The target is a response regulator receiver domain-containing protein from Chitinophaga.

Target sequence: MTVPDRKTLFLLIDDDDDDAYLFEEVLLQISPHVAFKCVANGKDALELLQAGNSDQPHIIFLDLNMPRMDGRECLMELKKNQQLQHIPVIIYTTSSHPNDIRQTLQNGALSFVTKPTNVKDLESILTTVVNHIDGNLSEALVGLKLSANMLNVVNTSNENGPIGRIQPFTHL

Starting minibinder: QLYIYFKNQAQKFLQLLFSIFDEYVEENPDDASEEEAEKFFKFLIDIYQEFQQKMLKELKKLSQ

Predicted starting complex, target first:
């Protein structure tokens, strides 16, 4: 479980209030000691993160279908920014379009996860993240069991090292 | 290190599956194939996930 003196911060970037409410409810039932923020679009998320305040999230869940700034663009901006590129991003969306999956993983998303239609799957995703955020999260996500209608496509190219290591983005 | 090699192999495999999907789409451009293309993509993704899980299981055996 997370260490009580240091709150793990989850950021959800999603304009759907019902999805955000459920996400927070399940997250805090699993681990009441984590912190949660939700922002309704990519532009507001980037402004929050670039403001230089003291609390960067340990992980971002990012919806793709949002007004103003599409989640694909938001992901690219996050991974271009040297101060933000280390934060793991899980795509969390209703889309299952092959181009969305390929593009977001190639652009640095840790994994692509379709939004669950049941609470058990959401609980499984969030429990896995809470329990492994300080370790090898990509490995834990690969082992995650979800309902058959779910996609969970994990990108291991951005994760190296044994525990708690964040791979720097490297161009070539 | 064996762990890094397995992670790199999984990444190469995912890229190969995307290439296979691209070839499928090029060879089947018909409107009627959209549902078939999504089914084929899901099949490829299931193979990828199974590959990753089996590799991790074997890695854990070797590290005991």
């Amino acid at each position: 479980m997370t260490v009580p003196d240091r709150k793990t911060l989850f950021l959800l970037i999603d304009d759907d209030d019902d999805d955000a409410y459920l996400f927070e409810e399940v997250l805090l039932q699993i681990s009441p000691h984590v912190a949660f923020k939700c922002v309704a679009n990519g532009k507001d998320a980037l402004e929050l993160l670039q403001a230089g305040n003291s609390d960067q999230p340990h992980i971002i869940f990012l919806d793709l279908n949002m007004p103003r700034m599409d989640g694909r663009e938001c992901l690219m901006e996050l991974k271009k920014n040297q101060q933000l590129q280390h934060i793991p991003v899980i795509i969390y969306t209703t889309s299952s379009h092959p181009n969305d999956i390929r593009q977001t993983l190639q652009n640095g998303a840790l994994s692509f996860v379709t939004k669950p239609t049941n609470v058990k799957d959401l609980e499984s995703i969030l429990t896995t993240v809470v329990n492994h955020i300080d370790g090898n999260l990509s490995e834990a996500l690969v082992g995650l069991k979800l309902s058959a209608n779910m996609l969970n496509v994990v990108n291991t190219s951005n994760e190296n090292g044994p525990i708690g290591r964040i791979q720097p983005f490297t161009h070539l | 290190q064996l762990y890094i090699y397995f992670k790199n192999q999984a990444q190469k495999f995912l890229q190969l599956l995307f290439s296979i999907f691209d070839e499928y789409v090029e060879e089947n451009p018909d409107d009627a194939s959209e549902e078939e293309a999504e089914k084929f993509f899901k099949f490829l993704i299931d193979i990828y996930q199974e590959f990753q899980q089996k590799m991790l299981k074997e890695l854990k055996k070797l590290s005991q």

All structures and binding effects here were predicted by evaluating computer models of the interface, and none were measured.

The first variant made Gln53→Leu in the binder's second helix, where the glutamine lay against target Val142 and hydrogen-bonded to its backbone. When this was modeled, the complex was essentially as stable as before. Leucine kept the Val142 contact without the hydrogen bond, and binder Lys42 gained a bond to the backbone of target Ala148. The glutamine's bond thus seemed replaceable. The starting design remained the template, meaning the best design so far and the base for the next variant.

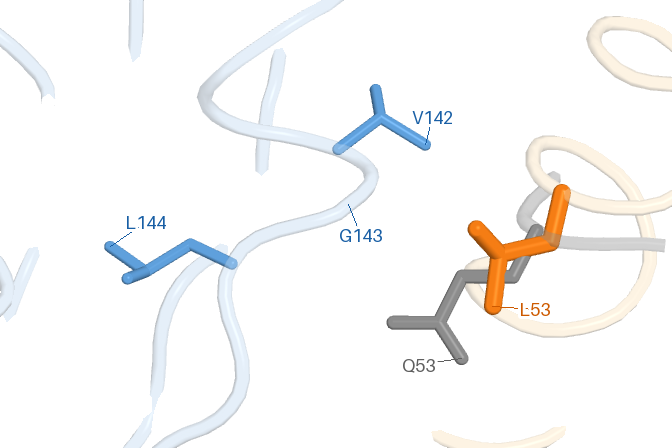
Gln53→Leu beside target Val142, Gly143 and Leu144, with the old side chain in gray, the new one in orange and target residues in blue. In every panel, a dashed line is a polar contact in that particular model; the text counts only contacts that most of the models share.

Next came Tyr5→Ala/Gln49→Asn/Gln52→Arg/Glu58→Leu. Binder Tyr5 and Glu58 had no stable contacts, Gln49 hydrogen-bonded to the backbone of target Asn152, and Gln52 touched target Val142 while bonding to the Val154 backbone. The predicted verdict was impaired binding. No reliable pose emerged, so the cause could not be traced, though a long, charged arginine may have been a poor substitute for Gln52. The template stayed.

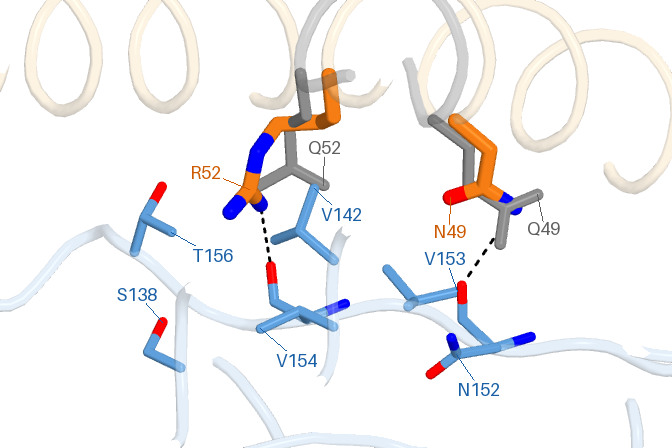
Gln52→Arg and Gln49→Asn near target Val142, Asn152, Val153 and Val154.

Gln11→Arg changed a first-helix residue that rested on target Ser157. Carrying it, the binder was predicted to attach about as firmly as the template. Arginine still touched Ser157 but formed no salt bridge, so its charge apparently added little, and binder Gln15 lost its hydrogen bond to target Gln106. The mutation was not kept.

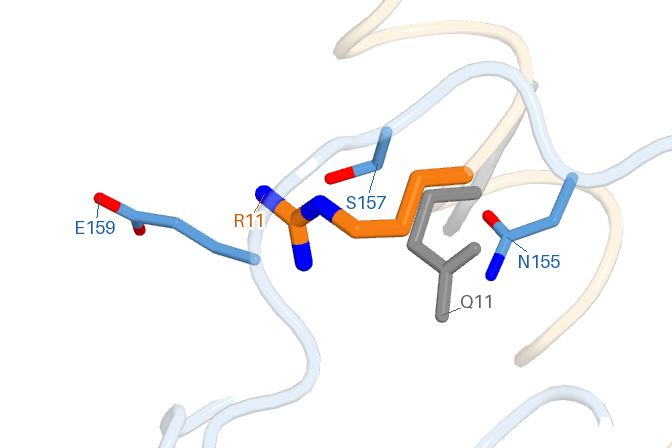
Gln11→Arg near target Asn155, Ser157 and Glu159.

In Phe18→Leu/Phe41→Trp/Gln52→Ile/Lys60→Asn, both phenylalanines faced the same target helix. Phe18 lay against Arg102, with a backbone hydrogen bond to it, and Phe41 covered Pro98 and Ile101. Gln52 contacted target Val142 and Val154, while Lys60 only grazed target Glu139. Judged against the template, the set conferred greatly diminished binding in the prediction and was dropped. The models gave no dependable pose. Resizing both rings while removing the Gln52 amide plausibly disturbed separate parts of the interface at once.

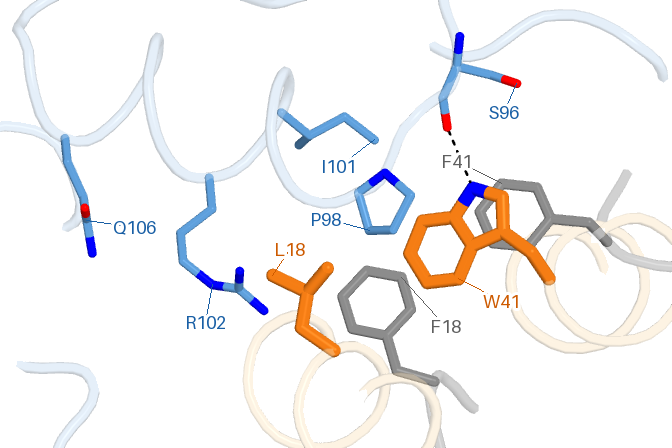
Phe41→Trp and Phe18→Leu near target Pro98, Ile101 and Arg102.

Gln49→Met removed the amide that bonded to the backbone of target Asn152. This variant was predicted to be about as good a binder as the template. Methionine settled against target Leu151 and Asn152, and binder Gln53 gained a bond to the target's Leu144 backbone. However, binder Ile45 came off target Val153, and the bond from Gln15 to target Gln106 disappeared. Gains and losses probably canceled, and the template was unchanged.

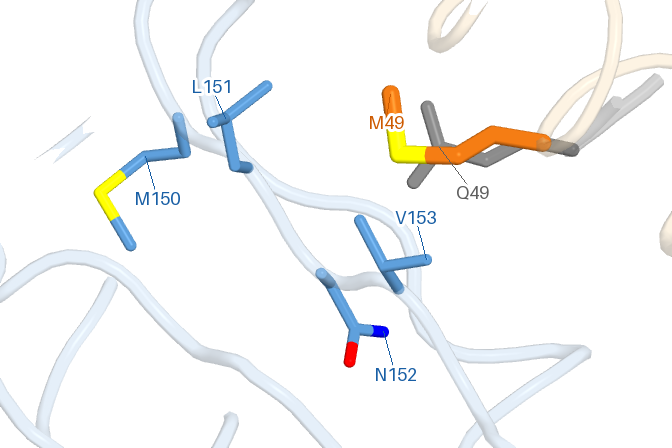
Gln49→Met beside target Leu151, Asn152 and Val153.

Lys42→Leu/Gln52→Trp replaced the lysine lying on target Leu151 and the glutamine bonded to the target's Val154 backbone. With both made, the binder was expected to grip more loosely than the template. Leu42 still touched Leu151, and Trp52 spread over target Val142, Val154 and Thr156 but made no backbone bond. Binder Glu38 gained a hydrogen bond to target Ser96, while Gln15 lost its own to target Gln106. Extra bulk may not have repaid the missing bond at position 52, although Leu42 could share the blame. Neither was kept.

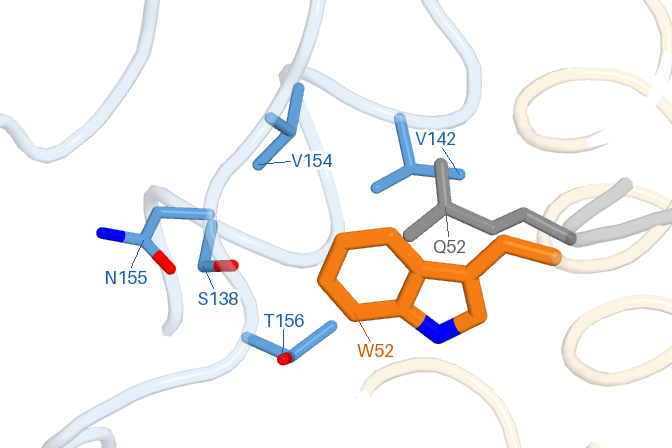
Gln52→Trp against target Val142, Val154 and Thr156.

Gln49→Asn, now alone, shortened the side chain bonded to the target's Asn152 backbone by one methylene. When it was modeled, the complex was stabilized. Asparagine kept that bond, and new contacts joined binder Leu14 to target Val153, Phe18 to target Ile101, and Lys42 to the target's Ala148 backbone. Gln15 and Phe18 gave up their hydrogen bonds to target Gln106 and Arg102. The shorter amide likely let the binder seat more snugly, which also suggested that the earlier set containing it had suffered from its other mutations. This became the template.

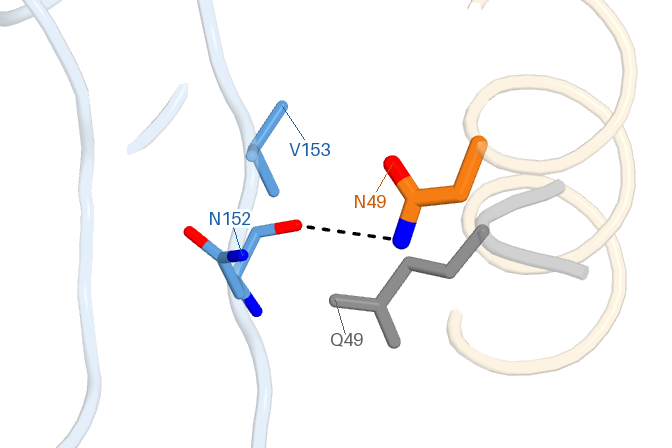
Gln49→Asn beside target Asn152 and Val153.

Phe21→Tyr/Ile45→Val altered the ring resting on target Pro98 and the side chain covering target Leu151 and Val153. Here the computed verdict was improved binding. Both new residues kept the same partners. Binder Leu14 moved from target Val153 to Asn155, and Tyr3 lost a hydrogen bond it had been making to target Glu139. Those contacts did not explain the gain, and neither mutation was tested alone. Both went into the template.

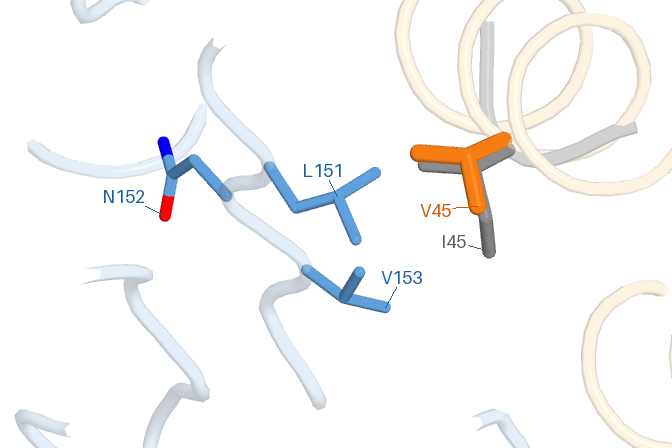
Ile45→Val beside target Leu151, Asn152 and Val153.

Lys60→Tyr changed a residue near the binder's C-terminus that only brushed target Glu139. Carrying it, the binder was predicted to attach with much the same firmness. Tyrosine found no lasting contact, suggesting that this position was too peripheral to matter, and it was not retained.

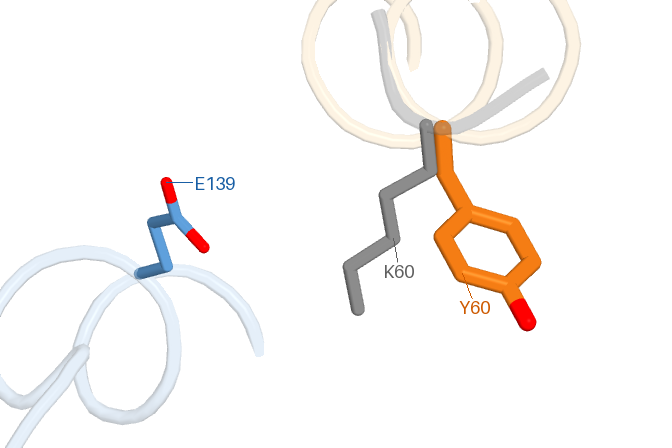
Lys60→Tyr near target Glu139.

Tyr21→Ile exchanged the ring on target Pro98 for a branched aliphatic side chain. Judged against the template, it conferred diminished binding in the model. Isoleucine touched target Pro98, Ile101 and Arg102, but the pose shifted. Binder Ala10, Leu17 and Phe18 picked up target Thr156, Val153 and Leu105, respectively. Meanwhile Phe18 left target Ile101, and Gln11 and Lys42 lost hydrogen bonds to target Ser157 and Ala148. Aromatic faces pair well with proline, so the ring of phenylalanine or tyrosine probably helped set the binder's position. Tyr21 stayed.

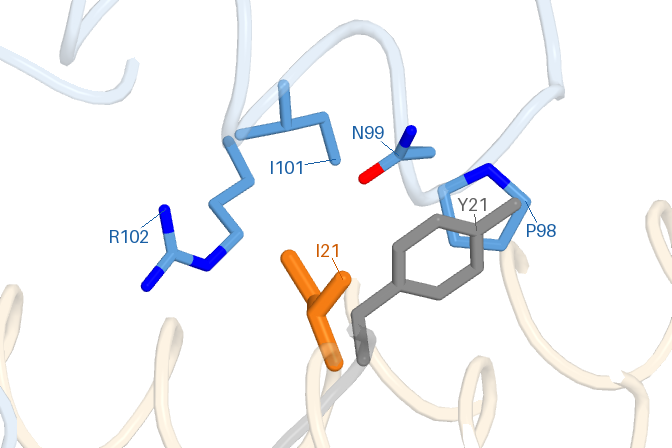
Tyr21→Ile near target Pro98, Ile101 and Arg102, with the old binder laid onto the new pose.

Phe41→Met/Tyr48→Leu/Gln52→Phe/Lys60→Ile involved the ring on target Pro98 and Ile101, the peripheral Lys60, and both residues bonded to the target's Val154 backbone. Tyr48 also lay on target Val153, and Gln52 on Val142. This variant was predicted to be a far weaker binder than the template and was discarded. It had no trustworthy pose to inspect, but neither leucine nor phenylalanine can offer a side-chain hydrogen bond to Val154, and losing two aromatic contacts may have compounded that.

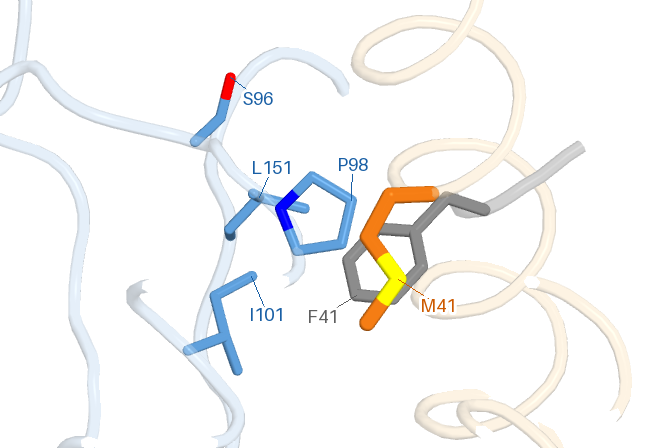
Phe41→Met near target Ser96, Pro98, Ile101 and Leu151.

Tyr48→Phe removed just the hydroxyl that bonded to target Val154, leaving the ring that lay on Val153. Once this was made, the binder was expected to grip about as tightly as the template. Phenylalanine kept the Val153 contact, so the hydroxyl appeared dispensable, at least with Gln52 present. The template kept its tyrosine.

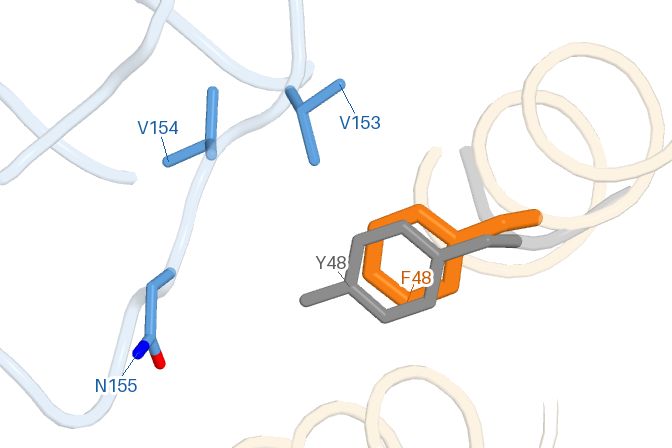
Tyr48→Phe beside target Val153, Val154 and Asn155.

Phe18→Met/Tyr21→Val/Lys42→Ser/Tyr48→Asp replaced the rings on target Ile101 and Arg102, on Pro98, and on Val153. It also shortened the lysine that reached target Ala148 and Leu151. When the set was modeled, the complex was severely destabilized, and no convincing pose was found. Stripping out so much aromatic surface and putting a carboxylate by the hydrophobic Val153 were likely causes, though they could not be separated. The template stood.

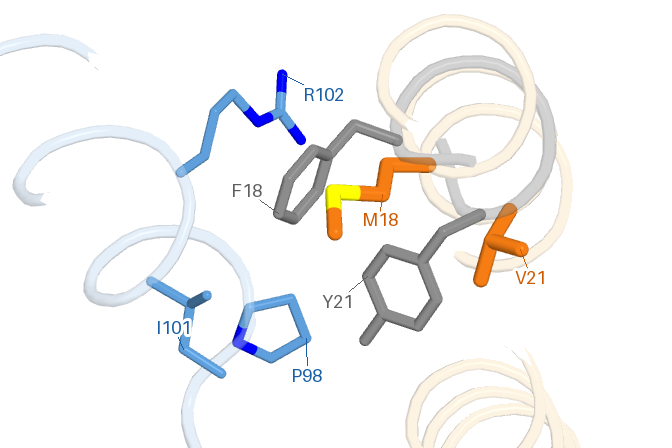
Phe18→Met and Tyr21→Val near target Pro98, Ile101 and Arg102, with the variant laid onto the earlier design's pose.

Phe18→Ala/Phe41→Leu/Lys42→Arg/Tyr48→Arg changed both phenylalanines on the target's Pro98–Arg102 stretch, along with the residues on target Leu151 and Val153. The predicted verdict was heavy impairment, and nothing was carried forward. With the pose again unresolved, one can only infer that alanine and leucine left gaps and that arginine suited Val153 poorly.

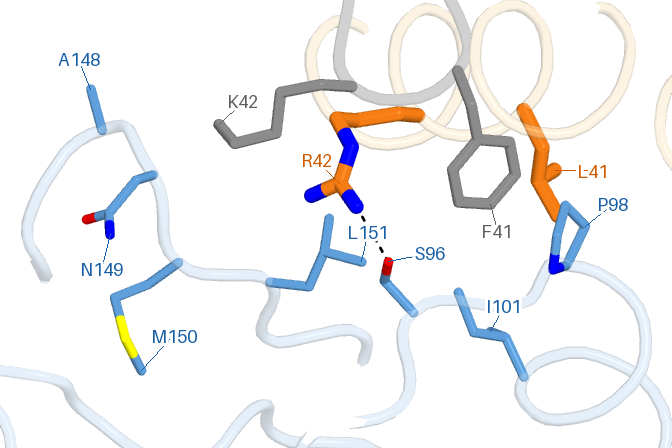
Lys42→Arg and Phe41→Leu near target Pro98, Ile101, Ala148 and Leu151.

In Tyr3→Arg/Glu38→Gln/Asp46→Pro/Gln53→Arg, only Gln53 had a steady partner in the template, target Val142. Carrying these mutations, the binder was predicted to attach more firmly, and the variant became the template. Arg3 formed a salt bridge with target Glu139, and Gln38 hydrogen-bonded to target His97 while touching Pro98. Arg53 traded the backbone bond for contact along target Val142, Gly143 and Lys145. Pro46 touched nothing on the target.

The pose shifted too. Binder Glu34 bonded to target His97, Lys42 switched from target Ala148 to Ser96, Leu14 returned from target Asn155 to Val153, and Gln11 lost its bond to target Ser157. New polar contacts around the rim probably helped, but no single mutation could be credited, including the proline, which ordinarily strains a helix.

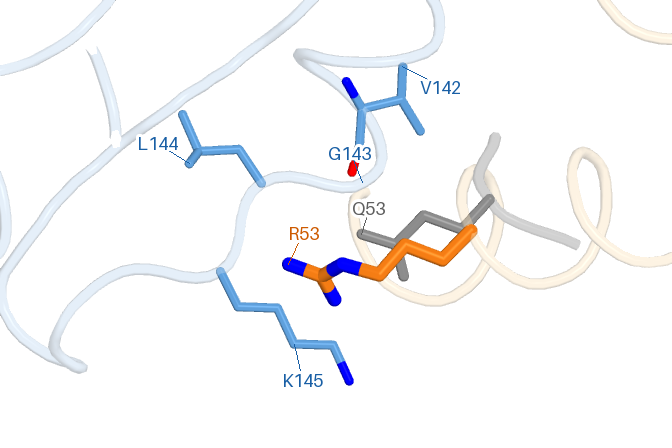
Gln53→Arg along target Val142, Gly143, Leu144 and Lys145.

Glu58→Leu changed a second-helix residue with no regular target contact. Judged against the template, it made no real difference to predicted binding. Leucine likewise found no partner, presumably being out of reach, and it was not adopted.

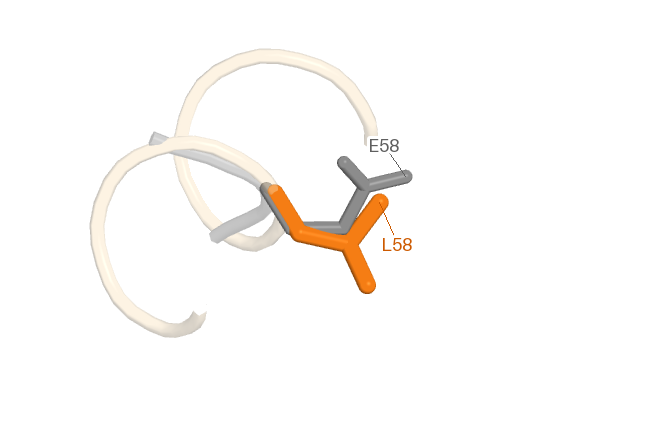
Glu58→Leu, with no target residue close enough to be drawn.

Pro29→Lys altered the loop between the binder's helices, where the proline had no steady contact with the target. This variant was predicted to be about as good a binder as the template. Lysine also stayed clear of the target, and a new hydrogen bond from binder Gln11 to target Asn155 brought no evident benefit. The template was retained.

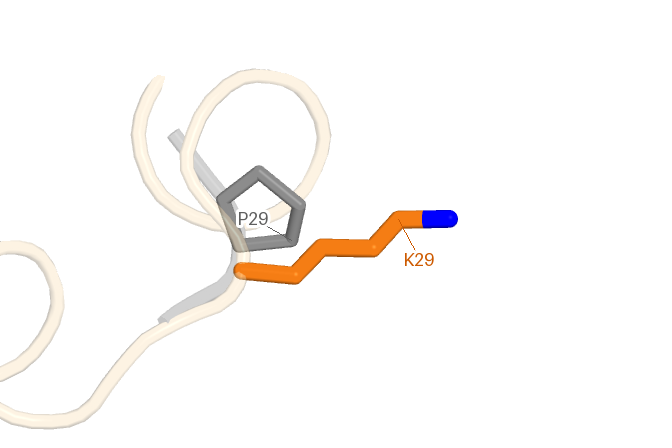
Pro29→Lys, with no target residue near enough to be shown.

The best design overall therefore carried Tyr3→Arg/Phe21→Tyr/Glu38→Gln/Ile45→Val/Asp46→Pro/Gln49→Asn/Gln53→Arg. It was predicted to bind far better than the starting design, with a confidently modeled interface.

Final minibinder: QLRIYFKNQAQKFLQLLFSIYDEYVEENPDDASEEEAQKFFKFLVPIYNEFQRKMLKELKKLSQ

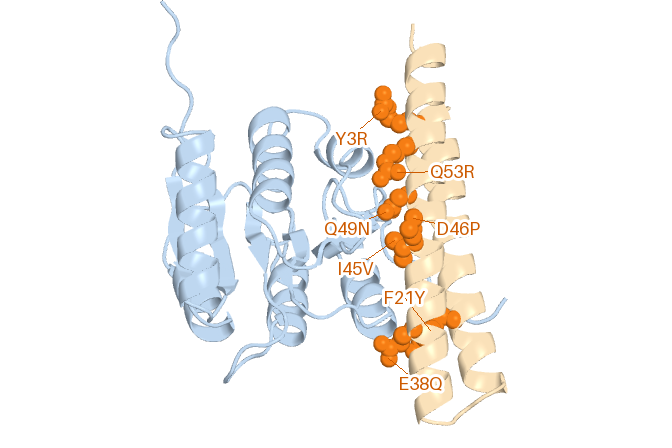
The whole final complex, with the target in pale blue, the binder in pale orange and the side chains that differ from the start as orange spheres.

For this target, the predictions favored aromatic rings at binder positions 18, 21 and 41, covering target Pro98, Ile101 and Arg102, with Asp22 forming a salt bridge to Arg102. Of those rings, only position 21 was tested alone. Along the target's Leu151–Val154 strand, they favored nonpolar cover from Leu14, Val45 and a tyrosine or phenylalanine at 48, together with amides bonding to the backbone: a short asparagine at 49 and glutamine at 52. Target Val142 was covered by binder Gln52, Arg53 and Leu56. At the rim, the preferred combination placed Arg3 by target Glu139, Glu34 and Gln38 by target His97, and Lys42 by target Ser96.

The models argued against isoleucine at 21, against replacing several interface rings at once, and against giving up Gln52, although that residue was only ever changed alongside others. Single mutations at binder positions 11, 29, 58 and 60 offered no predicted gain, and a side chain that touched more target residues did not necessarily improve predicted binding.